Biochemist: The target is cytidine deaminase, which converts cytidine to uridine. Its sequence: MATTDLIELAIETSKQAYVPYSHFPVGAVLVAKDGNIYTGVNIENASYPLTNCGERTAIFKAVSEGQREFSELIVYGQTEKPISPCGACRQVMVEFFEQDLKVTLVAKDKSTVEMTVGELLPYSFTDLN

The starting minibinder: GNYYMTEEDYQLLPYYREELNNEFWDLMHELFKVSPEDYREIYERELYVEYLLESGYISPKEFLEMVRELIEEVEEILERN

Predicted starting complex, target first:
Amino acid sequence: MATTDLIELAIETSKQAYVPYSHFPVGAVLVAKDGNIYTGVNIENASYPLTNCGERTAIFKAVSEGQREFSELIVYGQTEKPISPCGACRQVMVEFFEQDLKVTLVAKDKSTVEMTVGELLPYSFTDLN
Amino acid sequence: GNYYMTEEDYQLLPYYREELNNEFWDLMHELFKVSPEDYREIYERELYVEYLLESGYISPKEFLEMVRELIEEVEEILERN
């Protein structure tokens, strides 16, 4: 289970979201195995192809700094049920994460679902070989 | 694609992240247990639909309609198995 501190960090992170169009802030907290923490928020653009989701923002920040090994990801959204990553973000996760990396999905009432990356996207090139 | 989303368009996306996508992936997890090949086909199509949205080729409304069509297709496959 993700610690209460990491869940609160994801909630606090979401307040920095740039969401003038959807008004739907998402906060992501990515923990690297070296203990470094990378935060991400969704960053909207009037031209939707230039918009970036909170999960990908956190992942790309960490990867661009040279990180390759991660221990967990927390994603928070102001949703009634724990927030659901889109298929594209699930594909990004399988590119950079071990299949057993824990992903904690957090609803607005702080209820959670914990899934591994492999559970989030069971289909992969290696899983079907 | 050069479709510029309005604020109204953007406001459909939280519904996707909260309701529709959860429904889709719940069904997909069941589909994987029954037919990994159908799972892969549906997943690749869903990724393409996301590409169309992210590239501005379809509206959020069209996106939601296409995801609902995928949901119905998965439900039909599951009912036959």

Where does it sit?

Structural biologist: Its opening loop and first two helices lie across target loops and helices, from around Y21 and Y48 past C86 to Y123. Every structure and outcome here is computed, not measured.

Biochemist: With the start as our working design, is Y39V plus R40L an upgrade or a downgrade?

Structural biologist: A sideways move, as predicted. In the second helix, the smaller valine gives up tyrosine's contact with target P122 and Y123, while leucine shifts position 40 from target Y123 to F125, perhaps compensating.

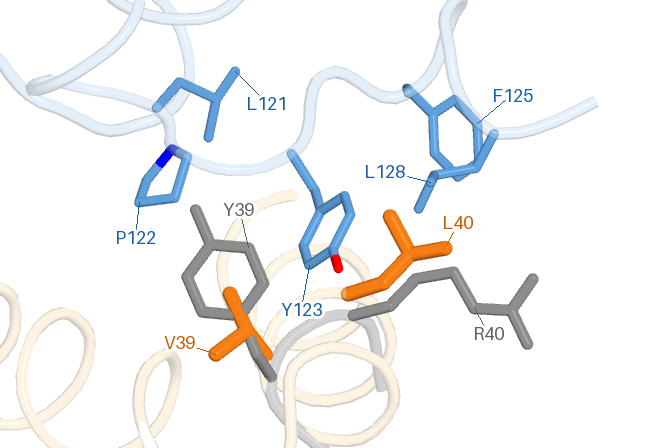
R40L and Y39V near target P122, Y123 and F125, with old side chains gray, new ones orange and target residues blue. Only one of the repeated predictions is pictured each time, with dashes for its possible hydrogen bonds; some don't hold up in repeat predictions, and the text doesn't count them.

Biochemist: Imagine only N21F and Y43H. How would affinity compare?

Structural biologist: Predicted affinity is roughly unchanged. In the first helix, phenylalanine trades hydrogen bonds to target S84 and P85 for contact with C86. In the second, histidine loses the bond to target Q91 but keeps L121 and reaches F125. New packing may offset the lost bonds.

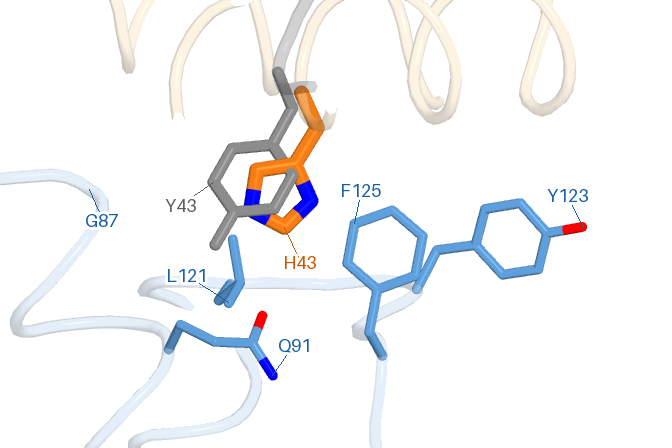
Y43H near target Q91, L121 and F125.

Biochemist: A colleague thinks F32W with E54Q binds more poorly. True?

Structural biologist: No, modelled binding is comparable. Tryptophan extends the first helix's contact from target P122 to Y123. In the second helix, glutamine replaces a salt bridge to target R56 with hydrogen bonds to the backbone of Y48, P49 and T51.

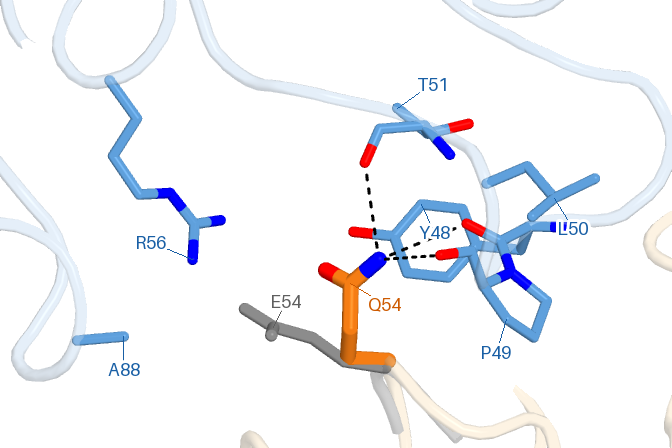
E54Q near target Y48, P49, T51 and R56.

Biochemist: R17L with Y39K: upgrade or downgrade?

Structural biologist: A predicted downgrade. In the first helix, leucine keeps target F24 but loses arginine's salt bridge to E55 and bonds to the S84 backbone. Lysine only grazes target L121 to Y123. Either edit could be responsible.

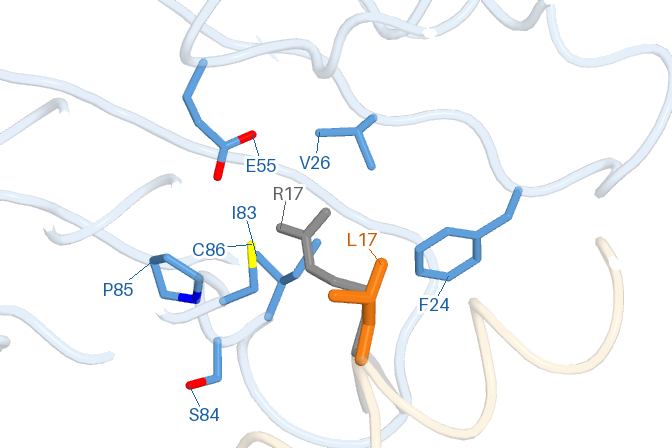
R17L near target F24, E55 and S84.

Biochemist: Suppose we take Y39L and E44F.

Structural biologist: Expect comparable affinity. Leucine keeps target Y123 but loses P122. Second-helix position 44, previously without a steady partner, now also meets target Y123, with no net benefit.

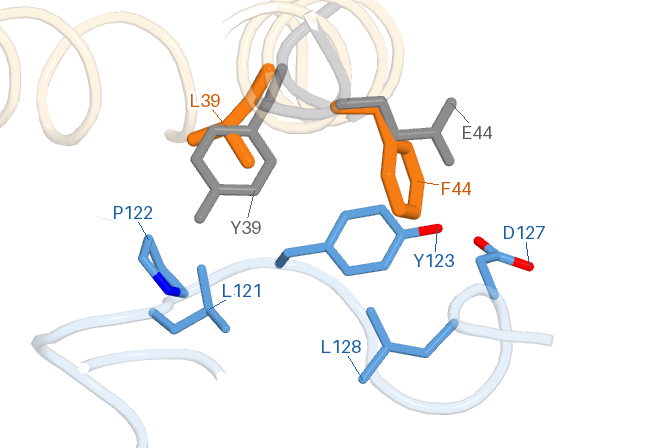
Y39L and E44F near target P122 and Y123.

Biochemist: Is my colleague right that E7D with Y16N weakens binding?

Structural biologist: Yes, in the prediction. Both shorten first-helix side chains. Aspartate loses the hydrogen bond to target H23 and hardly reaches Y21, while asparagine loses the ring's contact with target C86. Binder R17 also loses its salt bridge.

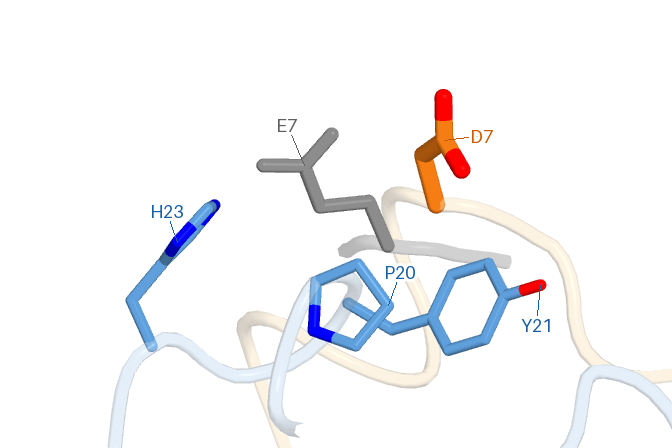
E7D near target Y21 and H23.

Biochemist: Are H29Y and R40F a step up or down?

Structural biologist: Neither, as computed. In the first helix, tyrosine drops histidine's bond to the target E119 backbone and only brushes P122. Phenylalanine takes over arginine's contact with target Y123, so that contact apparently needs no charge.

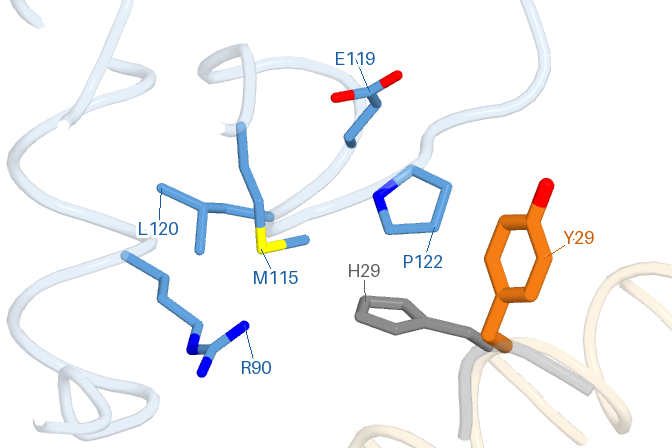
H29Y near target E119 and P122.

Biochemist: Picture Y16F with E18Y. How does affinity compare?

Structural biologist: About the same, by prediction. Phenylalanine still meets target C86 without the hydroxyl. In the same helix, tyrosine stays against target T79 and E80, removing a like-charge pairing with E80 but also a bond to its backbone. Those may cancel.

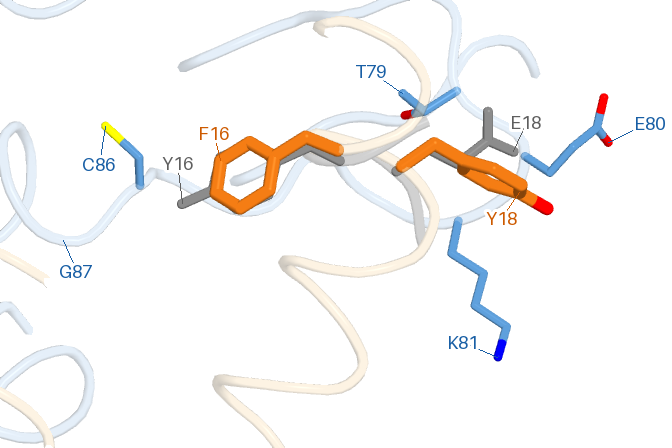
E18Y and Y16F near target T79, E80 and C86.

Biochemist: My colleague expects poorer binding from E7F and Y39F. Do you?

Structural biologist: No, predicted binding is comparable. Phenylalanine 7 lies against target Y21 and H23, replacing a hydrogen bond with packing. Phenylalanine 39 keeps target P122 and Y123 and adds L121.

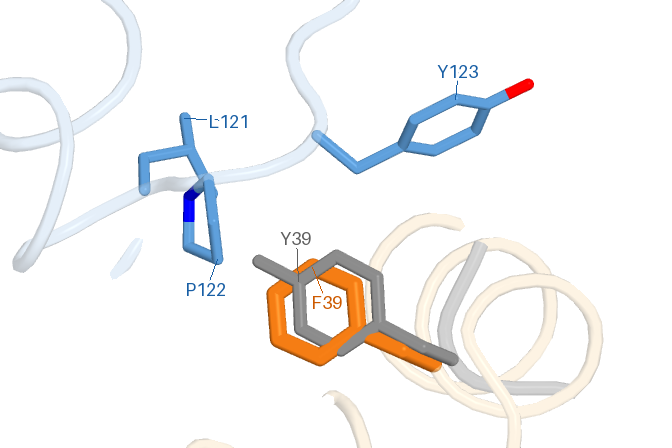
Y39F near target L121, P122 and Y123.

Biochemist: Y10W with E18M: upgrade or downgrade?

Structural biologist: A predicted upgrade, and the new working design. In the first helix, tryptophan loses tyrosine's bonds to target N45 and T51 but stays among Y21, S22, E44 and Y48, where its larger ring may fit better. Methionine removes the charge beside target E80, keeps T79 and reaches F24. Either could account for the gain.

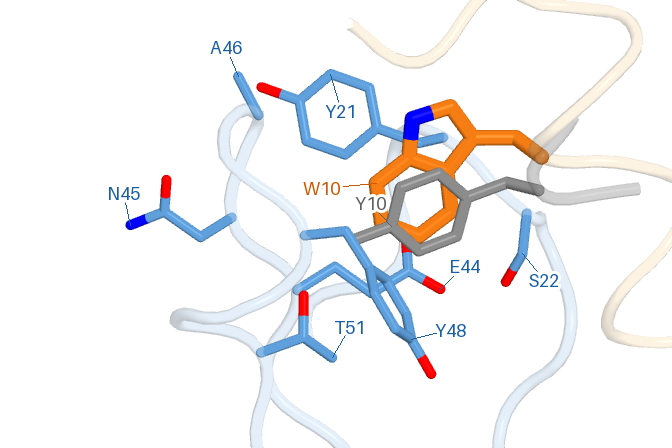
Y10W among target Y21, S22, E44 and Y48.

Biochemist: Imagine adding just Y43F and E54G to that.

Structural biologist: Computed affinity is roughly unchanged. Phenylalanine keeps target G87 and L121 but loses F125 and the hydrogen bonds to G87 and Q91. Glycine abandons the salt bridge to target R56. These polar links seem dispensable.

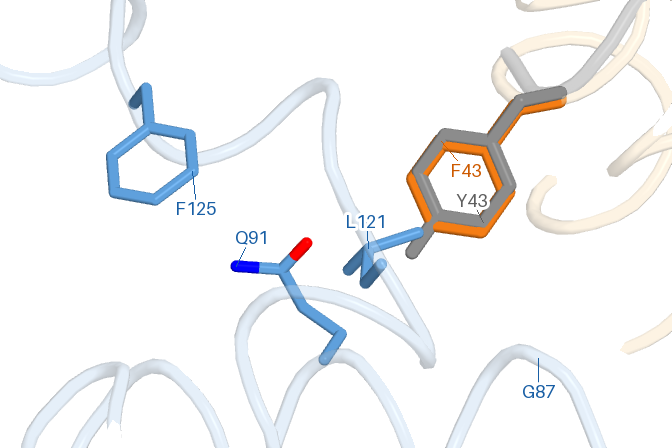
Y43F near target G87, Q91 and L121.

Biochemist: Do Y16F and D26P bind more poorly, as my colleague suspects?

Structural biologist: Yes, as modelled. Position 16 now loses target C86, and binder R17 loses target F24, E55 and I83. Position 26 has no steady partner either way, but proline lacks a backbone hydrogen-bond donor and may distort the first helix. The earlier tolerance of Y16F makes proline the likelier cause.

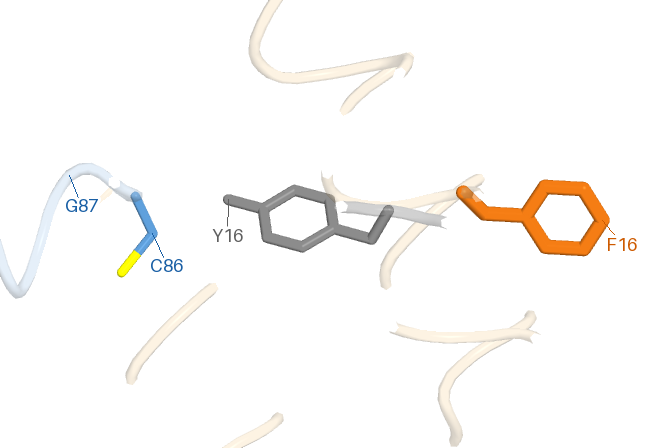
Y16F near target C86 and G87.

Biochemist: Which way do L13N and R40F take us?

Structural biologist: A large predicted downgrade. First-helix leucine rested against target Y48, whereas polar asparagine scarcely reaches it. Phenylalanine moves from target Y123 to S124. R40F was tolerated in another pairing, so I suspect the lost hydrophobic contact at 13.

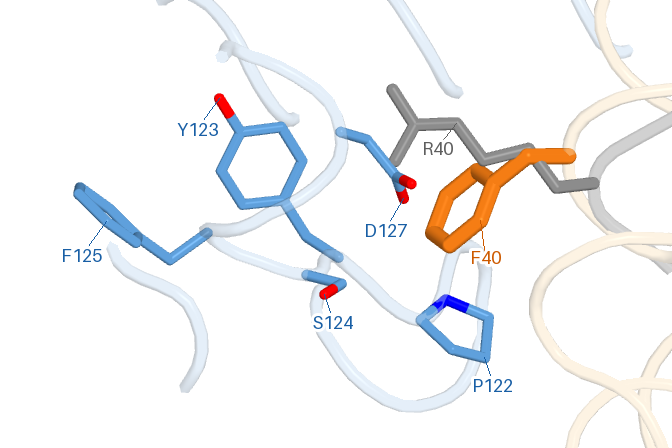
R40F near target Y123 and S124.

Biochemist: Consider M18Y with N21H. What happens to affinity?

Structural biologist: Lower than the working design's, by prediction. Tyrosine keeps target F24 and T79 and adds I83, which binder R17 loses along with F24 and E55, possibly through crowding. Histidine exchanges asparagine's bonds to target S84 and P85 for contact with C86.

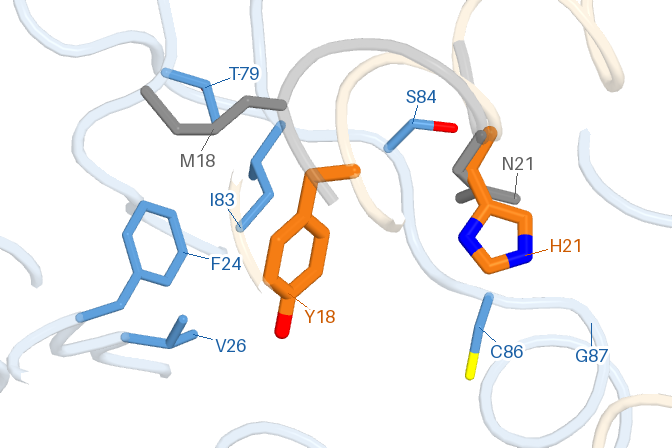
M18Y and N21H near target F24, I83, S84 and C86.

Biochemist: My colleague says W10Y with N21E binds more poorly. Your opinion?

Structural biologist: Yes, far more poorly in the prediction, although tyrosine regains its bonds to target N45 and T51. Glutamate meets target C86 but cannot donate hydrogen bonds to the S84 and P85 backbone as asparagine did. Phenylalanine lost those too without an overall drop, so the added charge or losing tryptophan may matter more.

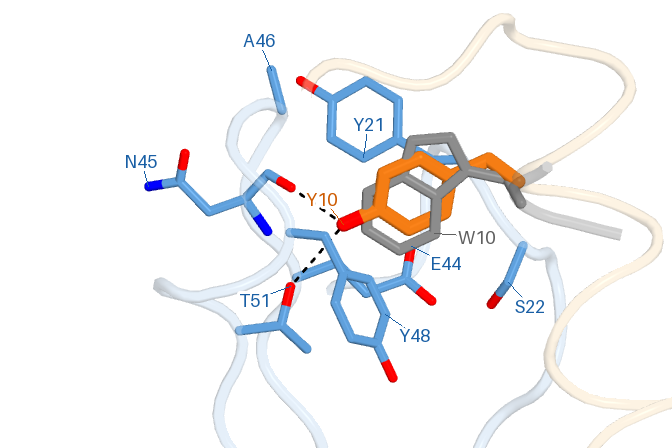
W10Y near target N45, Y48 and T51.

Biochemist: M5F with P14V: upgrade or downgrade?

Structural biologist: A predicted upgrade, so both enter the working design. In the opening loop, phenylalanine replaces methionine against target Y48, and binder Y3 gains a backbone bond to Y48 and contact with target P49. Valine keeps proline's partners, target S22 and F24, and may regularize the first helix. The gain comes despite binder R17 losing its salt bridge.

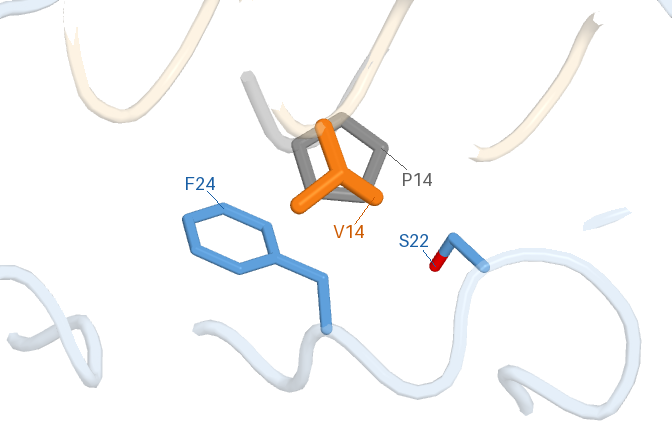
P14V near target S22 and F24.

Biochemist: Now imagine W10Y with F32H. How would affinity compare?

Structural biologist: It is predicted to be lower. Tyrosine keeps tryptophan's neighbors and bonds to the target N45 backbone, histidine adds target Y123 to P122, and binder R17 regains its salt bridge. The contacts don't explain the drop, though both edits reduce hydrophobic surface.

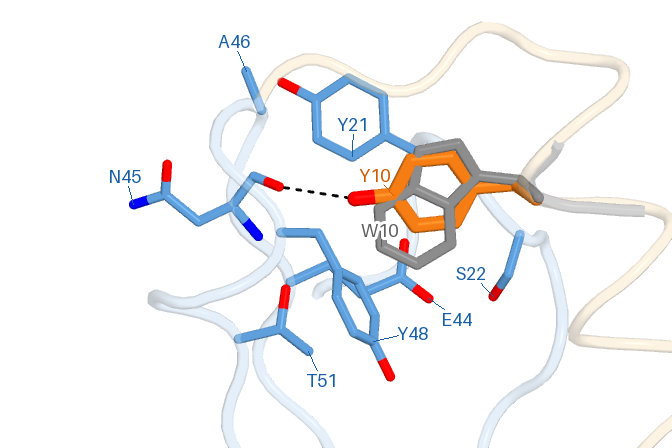
W10Y near target Y21, N45 and Y48.

Biochemist: Would my colleague be right that H29Y with Y39H binds more poorly?

Structural biologist: No, it is predicted to bind more strongly, and both edits stay. Tyrosine 29 keeps target M115 but loses L120 and the bonds to R90 and E119. Position 39, which touched only target P122, now also packs against and hydrogen-bonds to Y123, as does binder R40, through its backbone. That may explain the gain, though neither edit is isolated.

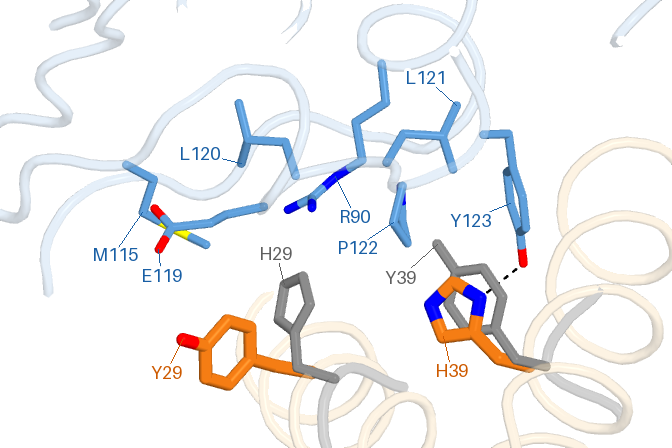
Y39H and H29Y near target M115, P122 and Y123.

Biochemist: Which design is best overall?

Structural biologist: That one, carrying M5F, Y10W, P14V, E18M, H29Y and Y39H. It is predicted to bind far better than the start, with a confidently modelled interface: GNYYFTEEDWQLLVYYRMELNNEFWDLMYELFKVSPEDHREIYERELYVEYLLESGYISPKEFLEMVRELIEEVEEILERN

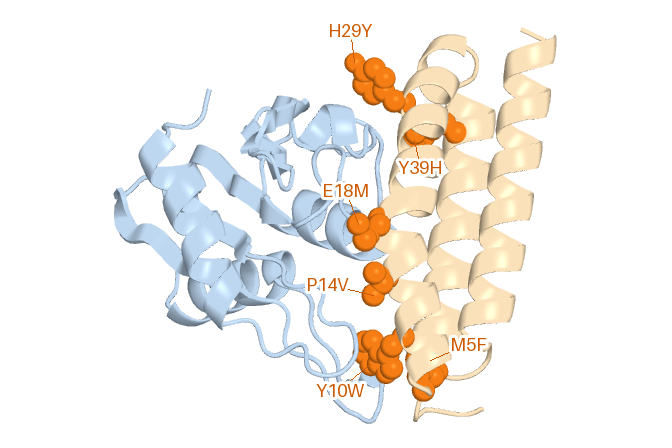
The final complex, target pale blue and binder pale orange, with side chains that differ from the start as orange spheres.

Biochemist: So what does this target want?

Structural biologist: With the caution that edits came in pairs, the predictions favor hydrophobic side chains around its aromatic residues: binder F5, W10 and L13 at target Y48, and binder V14 and M18 at target F24. They favor keeping binder R17, though its salt bridge is optional, and the neutral donor N21 by the target S84 and P85 backbone. At target P122 and Y123, they favor a hydrophobic ring at binder 32 and histidine at 39, with tyrosine 29 nearby at target M115. Binder 43 and 54 tolerate change.

They caution against proline at binder 26, asparagine at 13, glutamate at 21, and returning to tyrosine at 10, whose extra hydrogen bonds never came with better predicted binding.